# Antibody side-chain swaps against a bacterial RCK N-terminal domain-containing protein

Target, a bacterial RCK N-terminal domain-containing protein: MGDANRNVEFARFIVRQFPRARTVLVVADGKGELSRKLANRGLRVRVIEARPRFSGRAHKHLDYRRGTFTRDTPITEDLVVAMHPDEATAEVILAARAQRKPFAVVPCCHKGDPAISGGVSNYEGWLRRLVSLWPPMQEGALHIQGRNRVLYRRSV

Starting Fv, with heavy (HC) and light (LC) chains each numbered sequentially: VH: EVQLVESGGGLVQPGGSLRLSCAASGFTISDELIHWVRQAPGKGLEWVASINQRRDFESYADSVKGRFTISADTSKNTAYLQMNSLRAEDTAVYYCARIGFGGYGYDDPDIDLAYWGQGTLVTVSS VL: DIQMTQSPSSLSASVGDRVTITCRASQSIFFEVAWYQQKPGKAPKLLIYSFNIRPSGVPSRFSGSRSGTDFTLTISSLQPEDFATYYCQQDDEGITFGQGTKVEIK

This is the structural model for those sequences.
């Protein structure tokens, strides 16, 4: 399990680092916590989640849908983000690159994407592989325990 | 230094109008989520309205919807609360407030996560 | 609407006491609960945000915790400057405050 504050800290990061964004696509948001926190901070949010566990309350600026996100999924929003998206981590980066969209992702697990990982078996090596997908990439860290590194690009 | 200064309070008759101002310094007000919170004499805190102008976001408490309008003017770095059709129960000290950010901002790495003005008193009385 | 029911409404305590104040959310909410301290004639001051995070400059004797829909502010050793009214606040759905807890000197 991750830090209980991971979603609010990522929401704070997003709001601060992307001050001009009005719309955001959230990939793999499980119970909908990150998306609701973004909507409460004034963003219009669309969610694509392959395995919905939505337990959040409805919000008029939040559109939560079941779906599979791939690198070919259209990003109509100003920004695409993902918190610990498991196998979708590289797909978010590649979709953002292809469509020239700002993004932010907090990577978690490397073992769900062997084609991208190239046999990398540790977190730091996985981060280096992800950064290589669209350099130059900005890197930061959330104020949370565990896998807290953020990979992002504000300019495209 | 981040500061918020409210003004525009005063005595007004029921059915009247007032416009409160919240002048900001140390940050760009239109980039931030700004709140109005009121406190009736001897009572607790009650949220009134919120705005983030850059994101075209406004939100109101049910008790003030249709009567109050929140806005901001980037050129004056000031938020406003236009209060119409005032009632006795609107009597309160009105605060403006901003939520801070924990070290993710480019403005201030020494984090102060909430900023409140000192308030302005509105009295609605015949 | 989500109500925050705060208890107790007042309490008396001595310097050095451990003080616990509880807010119960009327429905399940995500972790966005804040705690504020307010002294007479002053604006509220943030003590805790995101249920358990203490801003820089807030003394370490203040802490927050959660169990289900119950959120707790604890002052581990009450100091003279801690006699004030305390409010909880949620912003998961709208913004609502608890009704306040007045902490008085015994």
């Amino acid at each position: 399990m991750g830090d209980a504050n991971r979603n609010v800290e990522f929401a704070r990061f997003i709001v601060r680092q992307f001050p001009r964004a009005r719309t955001v696509l959230v990939v793999a948001d499980g119970k909908g916590e990150l998306s609701r926190k973004l909507a409460n901070r004034g963003l219009r949010v669309r969610v694509i989640e392959a395995r919905p566990r939505f337990s959040g309350r409805a919000h008029k600026h939040l559109d939560y849908r079941r779906g599979t996100f791939t690198r070919d999924t259209p990003i109509t929003e100003d920004l695409v983000v993902a918190m610990h998206p498991d196998e979708a981590t590289a797909e978010v980066i590649l979709a953002a690159r292809a469509q020239r969209k700002p993004f932010a992702v907090v990577p978690c697990c490397h073992k769900g994407d062997p084609a991208i990982s190239g046999g990398v078996s540790n977190y730091e090596g996985w981060l280096r592989r992800l950064v290589s997908l669209w350099p130059p990439m900005q890197e930061g860290a959330l104020h949370i325990q565990g896998r807290n590194r953020v990979l992002y690009r504000r300019s495209v | 230094e981040v500061q918020l200064v409210e003004s525009g309070g005063g005595l007004v008759q029921p059915g009247g109008s007032l416009r409160l101002s919240c002048a900001a310094s140390g940050f760009t007000i239109s980039d931030e989520l700004i709140h109005w919170v009121r406190q009736a004499p001897g009572k607790g805190l009650e949220w009134v309205a919120s705005i983030n102008q850059r994101r075209d976001f406004e939100s109101y408490a049910d008790s003030v919807k249709g009567r109050f309008t929140i806005s901001a003017d980037t050129s004056k770095n000031t938020a406003y609360l236009q209060m119409n059709s005032l009632r006795a129960e609107d009597t309160a000290v009105y605060y403006c407030a901003r939520i801070g950010f924990g070290g993710y901002g480019y403005d201030d790495p020494d984090i102060d996560l909430a900023y409140w003005g000192q308030g302005t008193l509105v009295t609605v009385s015949s | 609407d989500i109500q925050m029911t705060q208890s107790p409404s007042s309490l008396s305590a001595s310097v050095g006491d451990r003080v616990t104040i509880t807010c119960r959310a009327s429905q399940s909410i995500f972790f966005e609960v804040a705690w504020y301290q307010q002294k007479p004639g002053k604006a509220p001051k943030l003590l805790i945000y995101s249920f358990n995070i203490r801003p820089s400059g807030v003394p370490s004797r203040f802490s927050g915790s959660r169990s289900g829909t119950d959120f707790t502010l604890t002052i581990s050793s009450l100091q003279p400057e801690d006699f004030a009214t305390y409010y909880c606040q949620q912003d998961d759905e709208g913004i609502t405050f608890g009704q306040g807890t007045k902490v008085e000197i015994k």

All structures and outcomes here are computed rather than measured, and real binding may differ.

## Trial 1: glutamine in place of HC Glu32, aspartate in place of LC Gln27, threonine in place of LC Asp91

In the starting design, the first parent, HC Glu32 forms a salt bridge with target Arg16. LC Gln27 hydrogen-bonds to target Arg57, and the LC Asp91 backbone to target Asn40. The swaps are predicted to destabilize the complex severely. No reliable pose emerges, so the cause is unclear, though removing acids from this basic surface may contribute.

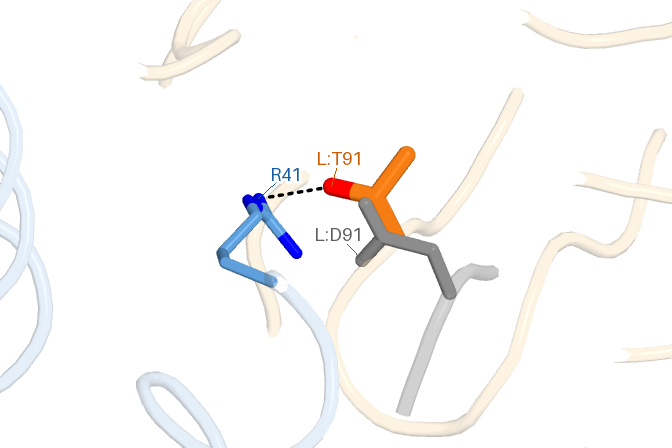
Threonine in place of LC Asp91 near target Arg41, with old side chains gray, new ones orange and target residues blue. In every panel, a dashed line is a polar contact in that particular model; only those that persist from model to model count as bonds in the text.

## Trial 2: leucine in place of HC Gly102, lysine in place of HC Gly103

Both CDR-H3 glycines only graze target His143. Predicted affinity decreases. The new side chains find little to hold, and HC Tyr104 loses its backbone hydrogen bond to target Gln17. Leucine may restrict the loop, or lysine may be repelled by target Arg16.

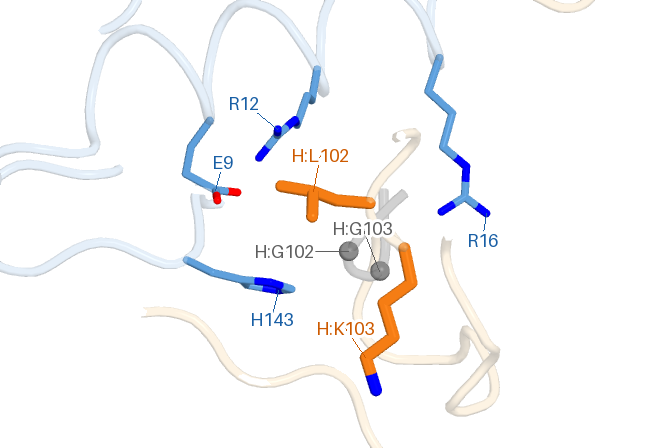
Leucine and lysine in place of HC Gly102 and Gly103, with target Arg12, Arg16 and His143.

## Trial 3: glycine in place of HC Glu32, tyrosine in place of HC Arg55

HC Glu32, in CDR-H1, pairs with target Arg16. HC Arg55, in CDR-H2, hydrogen-bonds to the backbone of target Val15, Phe18 and Ala21. The modelled interface deteriorates sharply, leaving no dependable pose. Tyrosine probably cannot replace arginine's spread of hydrogen-bond donors, although the lost salt bridge may also matter.

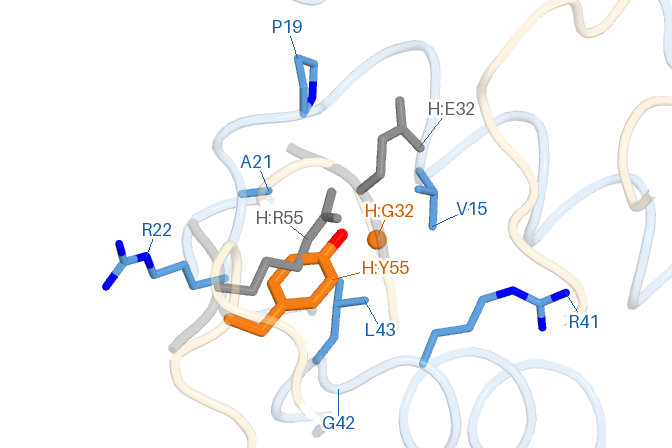
Tyrosine in place of HC Arg55 and glycine in place of HC Glu32, with target Val15, Pro19 and Ala21.

## Trial 4: isoleucine in place of HC Gly100, glutamine in place of LC Phe31

HC Gly100 has no lasting contact, while LC Phe31, in CDR-L1, rests against target Ala4 and Glu33. The pair is predicted to be beneficial, and this design becomes the parent.

The HC Ile100 backbone hydrogen-bonds to target Arg12, and LC Gln31 to the backbone of target Ala4, suggesting that a polar side chain suits this spot. HC Glu32 loses its salt bridge, but HC Arg98 also escapes a like-charge encounter with target Arg16. Neither swap can be credited alone.

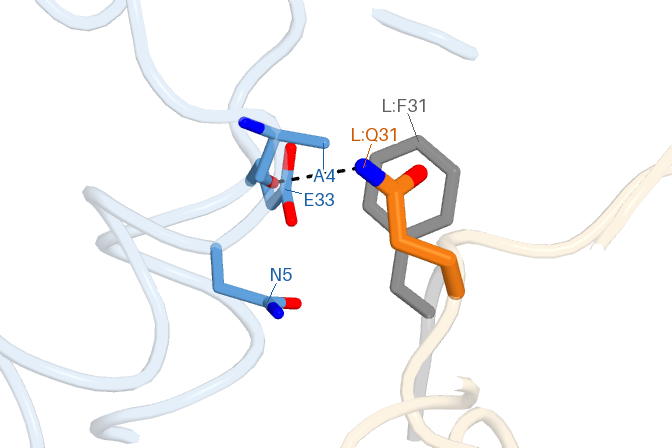
Glutamine in place of LC Phe31, with target Ala4, Asn5 and Glu33.

## Trial 5: phenylalanine in place of HC Asn52, proline in place of HC Gly102, isoleucine in place of HC Tyr106

HC Asn52 brushes target Arg41, and the HC Gly102 backbone bonds to target Arg12. HC Tyr106 lies against target Glu9, Arg12, Phe13, Arg16 and His143. Predicted affinity decreases steeply.

HC Ile106 settles against target Phe13, Gly140 and Ala141. HC Phe52 and Pro102 both press on target Val15, which HC Arg55 no longer packs against. Crowding there, or a stiffened CDR-H3, may be responsible.

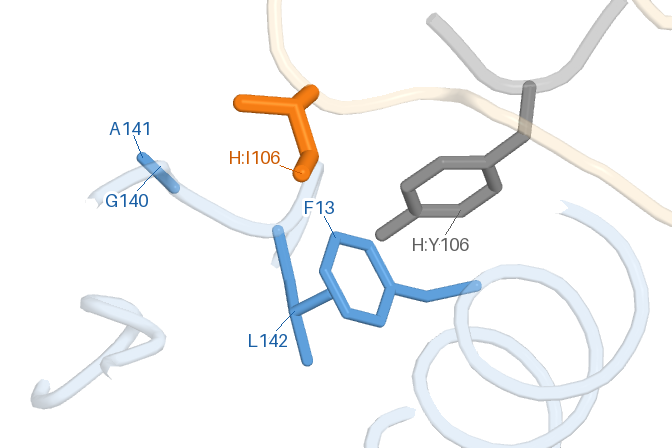
Isoleucine in place of HC Tyr106 near target Phe13, Gly140 and Ala141, with the old binder laid onto the new pose.

## Trial 6: serine in place of LC Phe30, tyrosine in place of LC Glu32

In CDR-L1, LC Phe30 covers target Lys31, Gly32, Glu33 and Arg36, while LC Glu32 forms salt bridges with target Lys37 and Arg41. The change is predicted to be strongly deleterious, and the model cannot place the binder reliably. Losing both an aromatic surface and a complementary charge is a plausible cause.

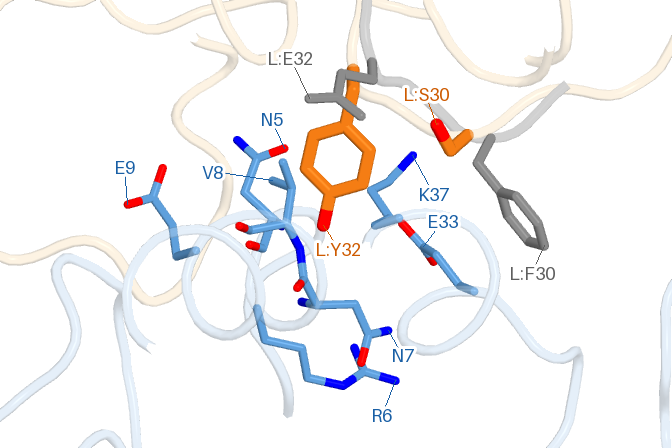
Serine and tyrosine in place of LC Phe30 and Glu32, laid onto the parent's pose near target Glu33 and Lys37.

## Trial 7: leucine in place of HC Arg55, aspartate in place of HC Tyr106, histidine in place of LC Asp92

HC Arg55 bonds to the backbone of target Phe18, Pro19 and Ala21, and HC Tyr106 packs around target Phe13. LC Asp92, in CDR-L3, pairs with target Arg36 and Arg57. Together the swaps are predicted to destabilize the complex greatly. No credible pose remains, and with such different interactions removed at once, their costs cannot be separated.

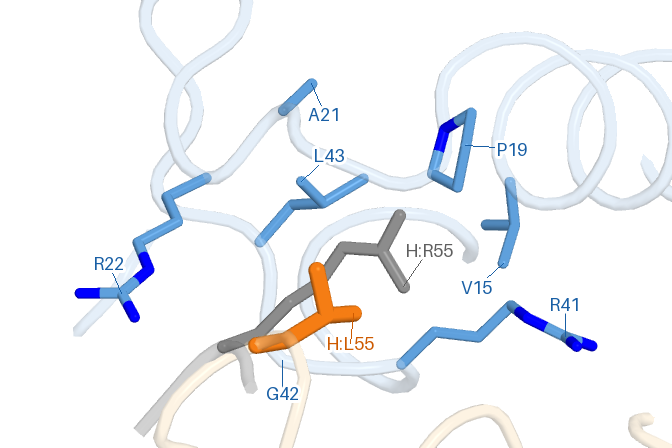
Leucine in place of HC Arg55, with target Pro19, Ala21 and Leu43.

## Trial 8: tryptophan in place of HC Arg55, tryptophan in place of LC Phe51

Besides its hydrogen bonds, HC Arg55 packs against target Val15, Pro19, Gly42 and Leu43. LC Phe51, in CDR-L2, touches target Ala4 and Asn5. The modelled interface deteriorates drastically, and its pose is uncertain. A bulky indole probably fits the arginine's site poorly, though the LC swap may share the cost.

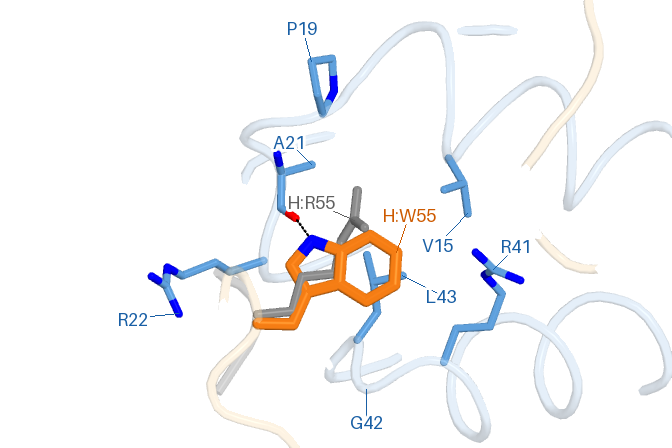
Tryptophan in place of HC Arg55, with target Val15, Pro19 and Gly42.

## Trial 9: aspartate in place of HC Ile99, isoleucine in place of HC Tyr106

HC Ile99 makes no persistent contact, whereas HC Tyr106 packs broadly and bonds to the backbone of target His143. Predicted affinity increases, and the variant becomes the parent.

HC Asp99 forms a salt bridge with target Arg41, HC Leu33 packs on that same arginine, and HC Phe101 gains target Val8 and Ala11. HC Ile106 only skims target Arg16 and Gln17. The new charge pair and rearranged loop seem to outweigh the tyrosine's contacts, so isoleucine here need not explain trial 5.

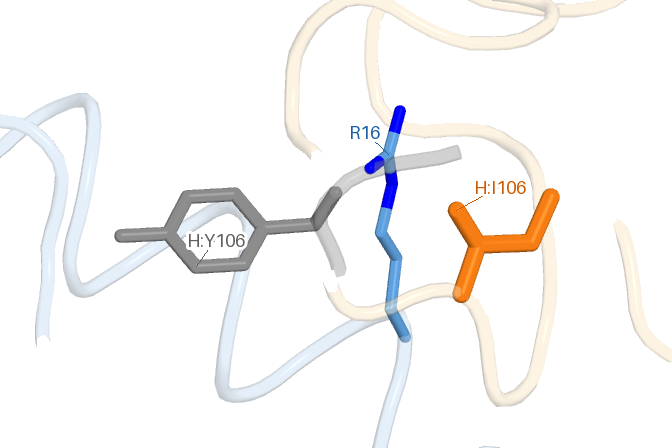
Isoleucine in place of HC Tyr106 near target Arg16, with the old binder laid onto the new pose.

## Trial 10: threonine in place of HC Glu58, asparagine in place of HC Asp107, aspartate in place of LC Glu32

HC Glu58 has no steady partner, HC Asp107 lightly touches target Gln17, and LC Glu32 pairs with target Lys37. The swaps are predicted to stabilize the complex and pass into the next parent.

HC Thr58 remains unengaged, but HC Asn107 and the HC Ile106 backbone now hydrogen-bond to target Gln17. The shorter LC Asp32 keeps the salt bridge, and LC Gln31 also reaches target Lys37. These added polar contacts may explain the gain.

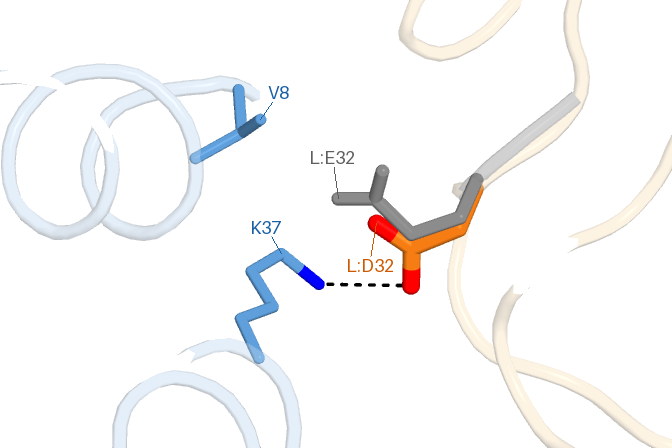
Aspartate in place of LC Glu32, with target Val8 and Lys37.

## Trial 11: leucine in place of HC Arg55, isoleucine in place of LC Phe30

HC Arg55 bonds to the backbone of target Phe18 and Ala21, and LC Phe30 lies on target Lys31, Glu33 and Arg36. A large decrease in affinity is predicted.

HC Leu55 packs against target Arg22, Gly42 and Leu43, but its side chain cannot hydrogen-bond, and LC Ile30 holds no steady contact. HC Arg54 picks up bonds to the target backbone, apparently without making up for these losses.

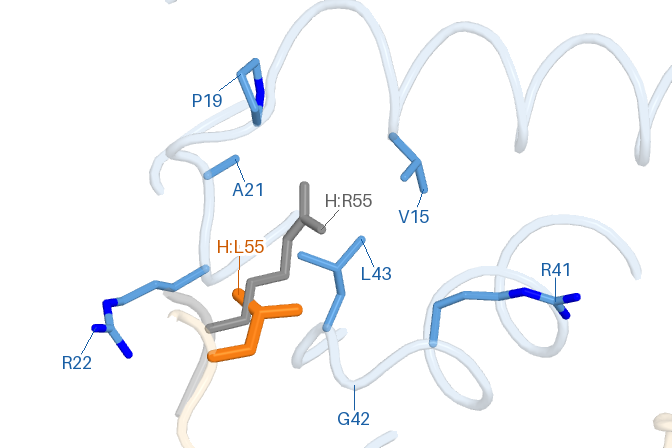
Leucine in place of HC Arg55, with target Arg22, Gly42 and Leu43.

## Trial 12: proline in place of HC Gly102, tyrosine in place of LC Asp92

The HC Gly102 backbone now bonds to target Arg16, and LC Asp92 forms salt bridges with target Arg36 and Arg57. This combination is predicted to be deleterious. Proline loses the backbone bond, while tyrosine packs against both arginines without offsetting their charge. Either loss could account for the decline.

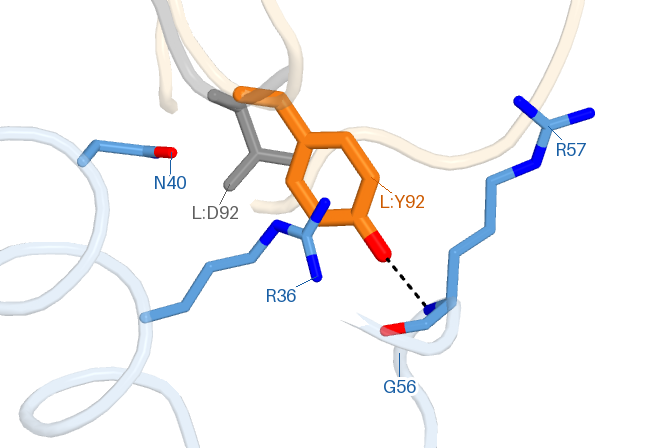
Tyrosine in place of LC Asp92, with target Arg36, Asn40 and Arg57.

## Trial 13: serine in place of HC Phe101, serine in place of LC Asp91

HC Phe101 nestles among target Val8, Ala11, Arg12, Val15 and Arg41, and LC Asp91 pairs with that same Arg41. The modelled interface deteriorates. The serines offer only backbone bonds, to target Arg12 and Asn40 respectively, probably too little to replace hydrophobic packing and a salt bridge.

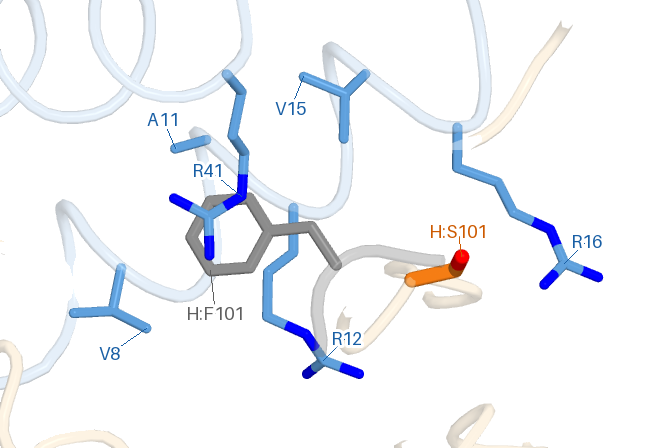
Serine in place of HC Phe101, with target Val8, Ala11, Arg12 and Val15.

## Trial 14: asparagine in place of HC Gly103, glutamate in place of HC Asp110

HC Gly103 grazes target Arg16, and HC Asp110 grazes target His143. The swaps are predicted to be neutral, so the parent stays.

HC Asn103 packs on target Arg16, while HC Glu110 finds no partner. Backbone bonds from HC Gly105, Ile106 and Asp108 to target Arg16 and Gln17 disappear, which suggests that they are not essential.

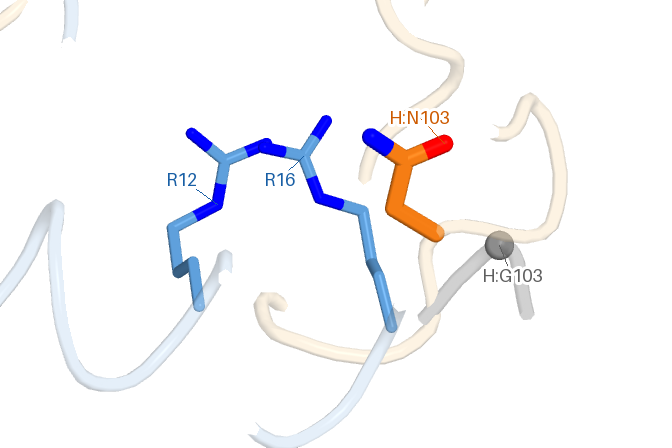
Asparagine in place of HC Gly103, with target Arg12 and Arg16.

## Trial 15: aspartate in place of HC Gly102, glutamate in place of LC Asp91, glycine in place of LC Asp92

HC Gly102 bonds through its backbone to target Arg16. LC Asp91 pairs with target Arg41, and LC Asp92 with target Arg36 and Arg57. Predicted affinity decreases.

LC Glu91 preserves its salt bridge, but LC Gly92 keeps only a backbone bond to target Asn40, and HC Asp102 merely brushes target Val15. The latter two swaps are the likelier causes.

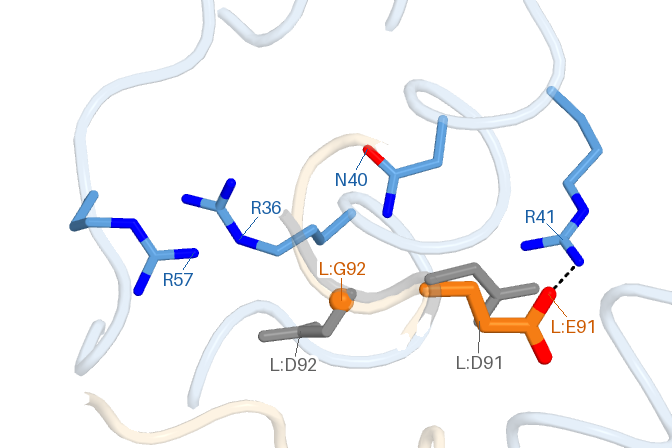
Glutamate and glycine in place of LC Asp91 and Asp92, with target Arg36, Asn40, Arg41 and Arg57.

## The resulting design and the target's preferences

The best design comes from trial 10, with predicted affinity far above that of the start. It carries HC Thr58, Asp99, Ile100, Ile106 and Asn107, plus LC Gln31 and Asp32.

Final sequence: VH: EVQLVESGGGLVQPGGSLRLSCAASGFTISDELIHWVRQAPGKGLEWVASINQRRDFTSYADSVKGRFTISADTSKNTAYLQMNSLRAEDTAVYYCARDIFGGYGINDPDIDLAYWGQGTLVTVSS VL: DIQMTQSPSSLSASVGDRVTITCRASQSIFQDVAWYQQKPGKAPKLLIYSFNIRPSGVPSRFSGSRSGTDFTLTISSLQPEDFATYYCQQDDEGITFGQGTKVEIK

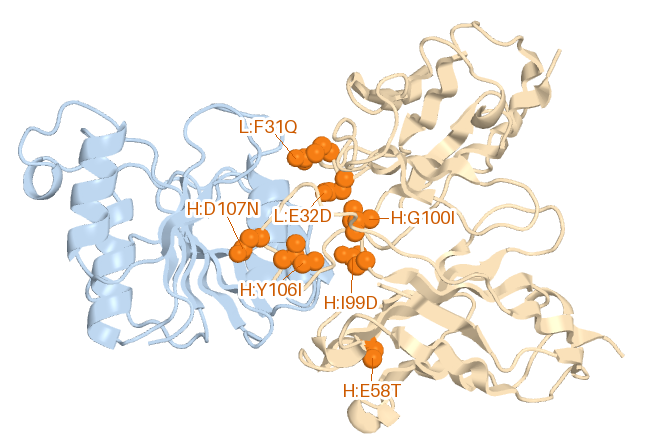
The final complex, with the target pale blue, the binder pale orange and changed side chains as orange spheres.

Because swaps always come in groups, individual preferences are inferred. The predictions favor acids facing the target's basic residues: HC Asp99 and LC Asp91 at Arg41, LC Asp32 at Lys37, and LC Asp92 and Glu93 at Arg36 and Arg57. They favor arginine at HC 55, bonding to the target backbone at Phe18 and Ala21. Phenylalanine suits HC 101, against the target helix around Ala11, and LC 30, over target Lys31, Glu33 and Arg36. Neutral amides suit LC 31 and HC 107.

The predictions argue against aromatic or aliphatic replacements for HC Arg55, smaller residues in place of either phenylalanine, removing the acids at LC 32, 91 and 92, and giving up glycine at HC 102.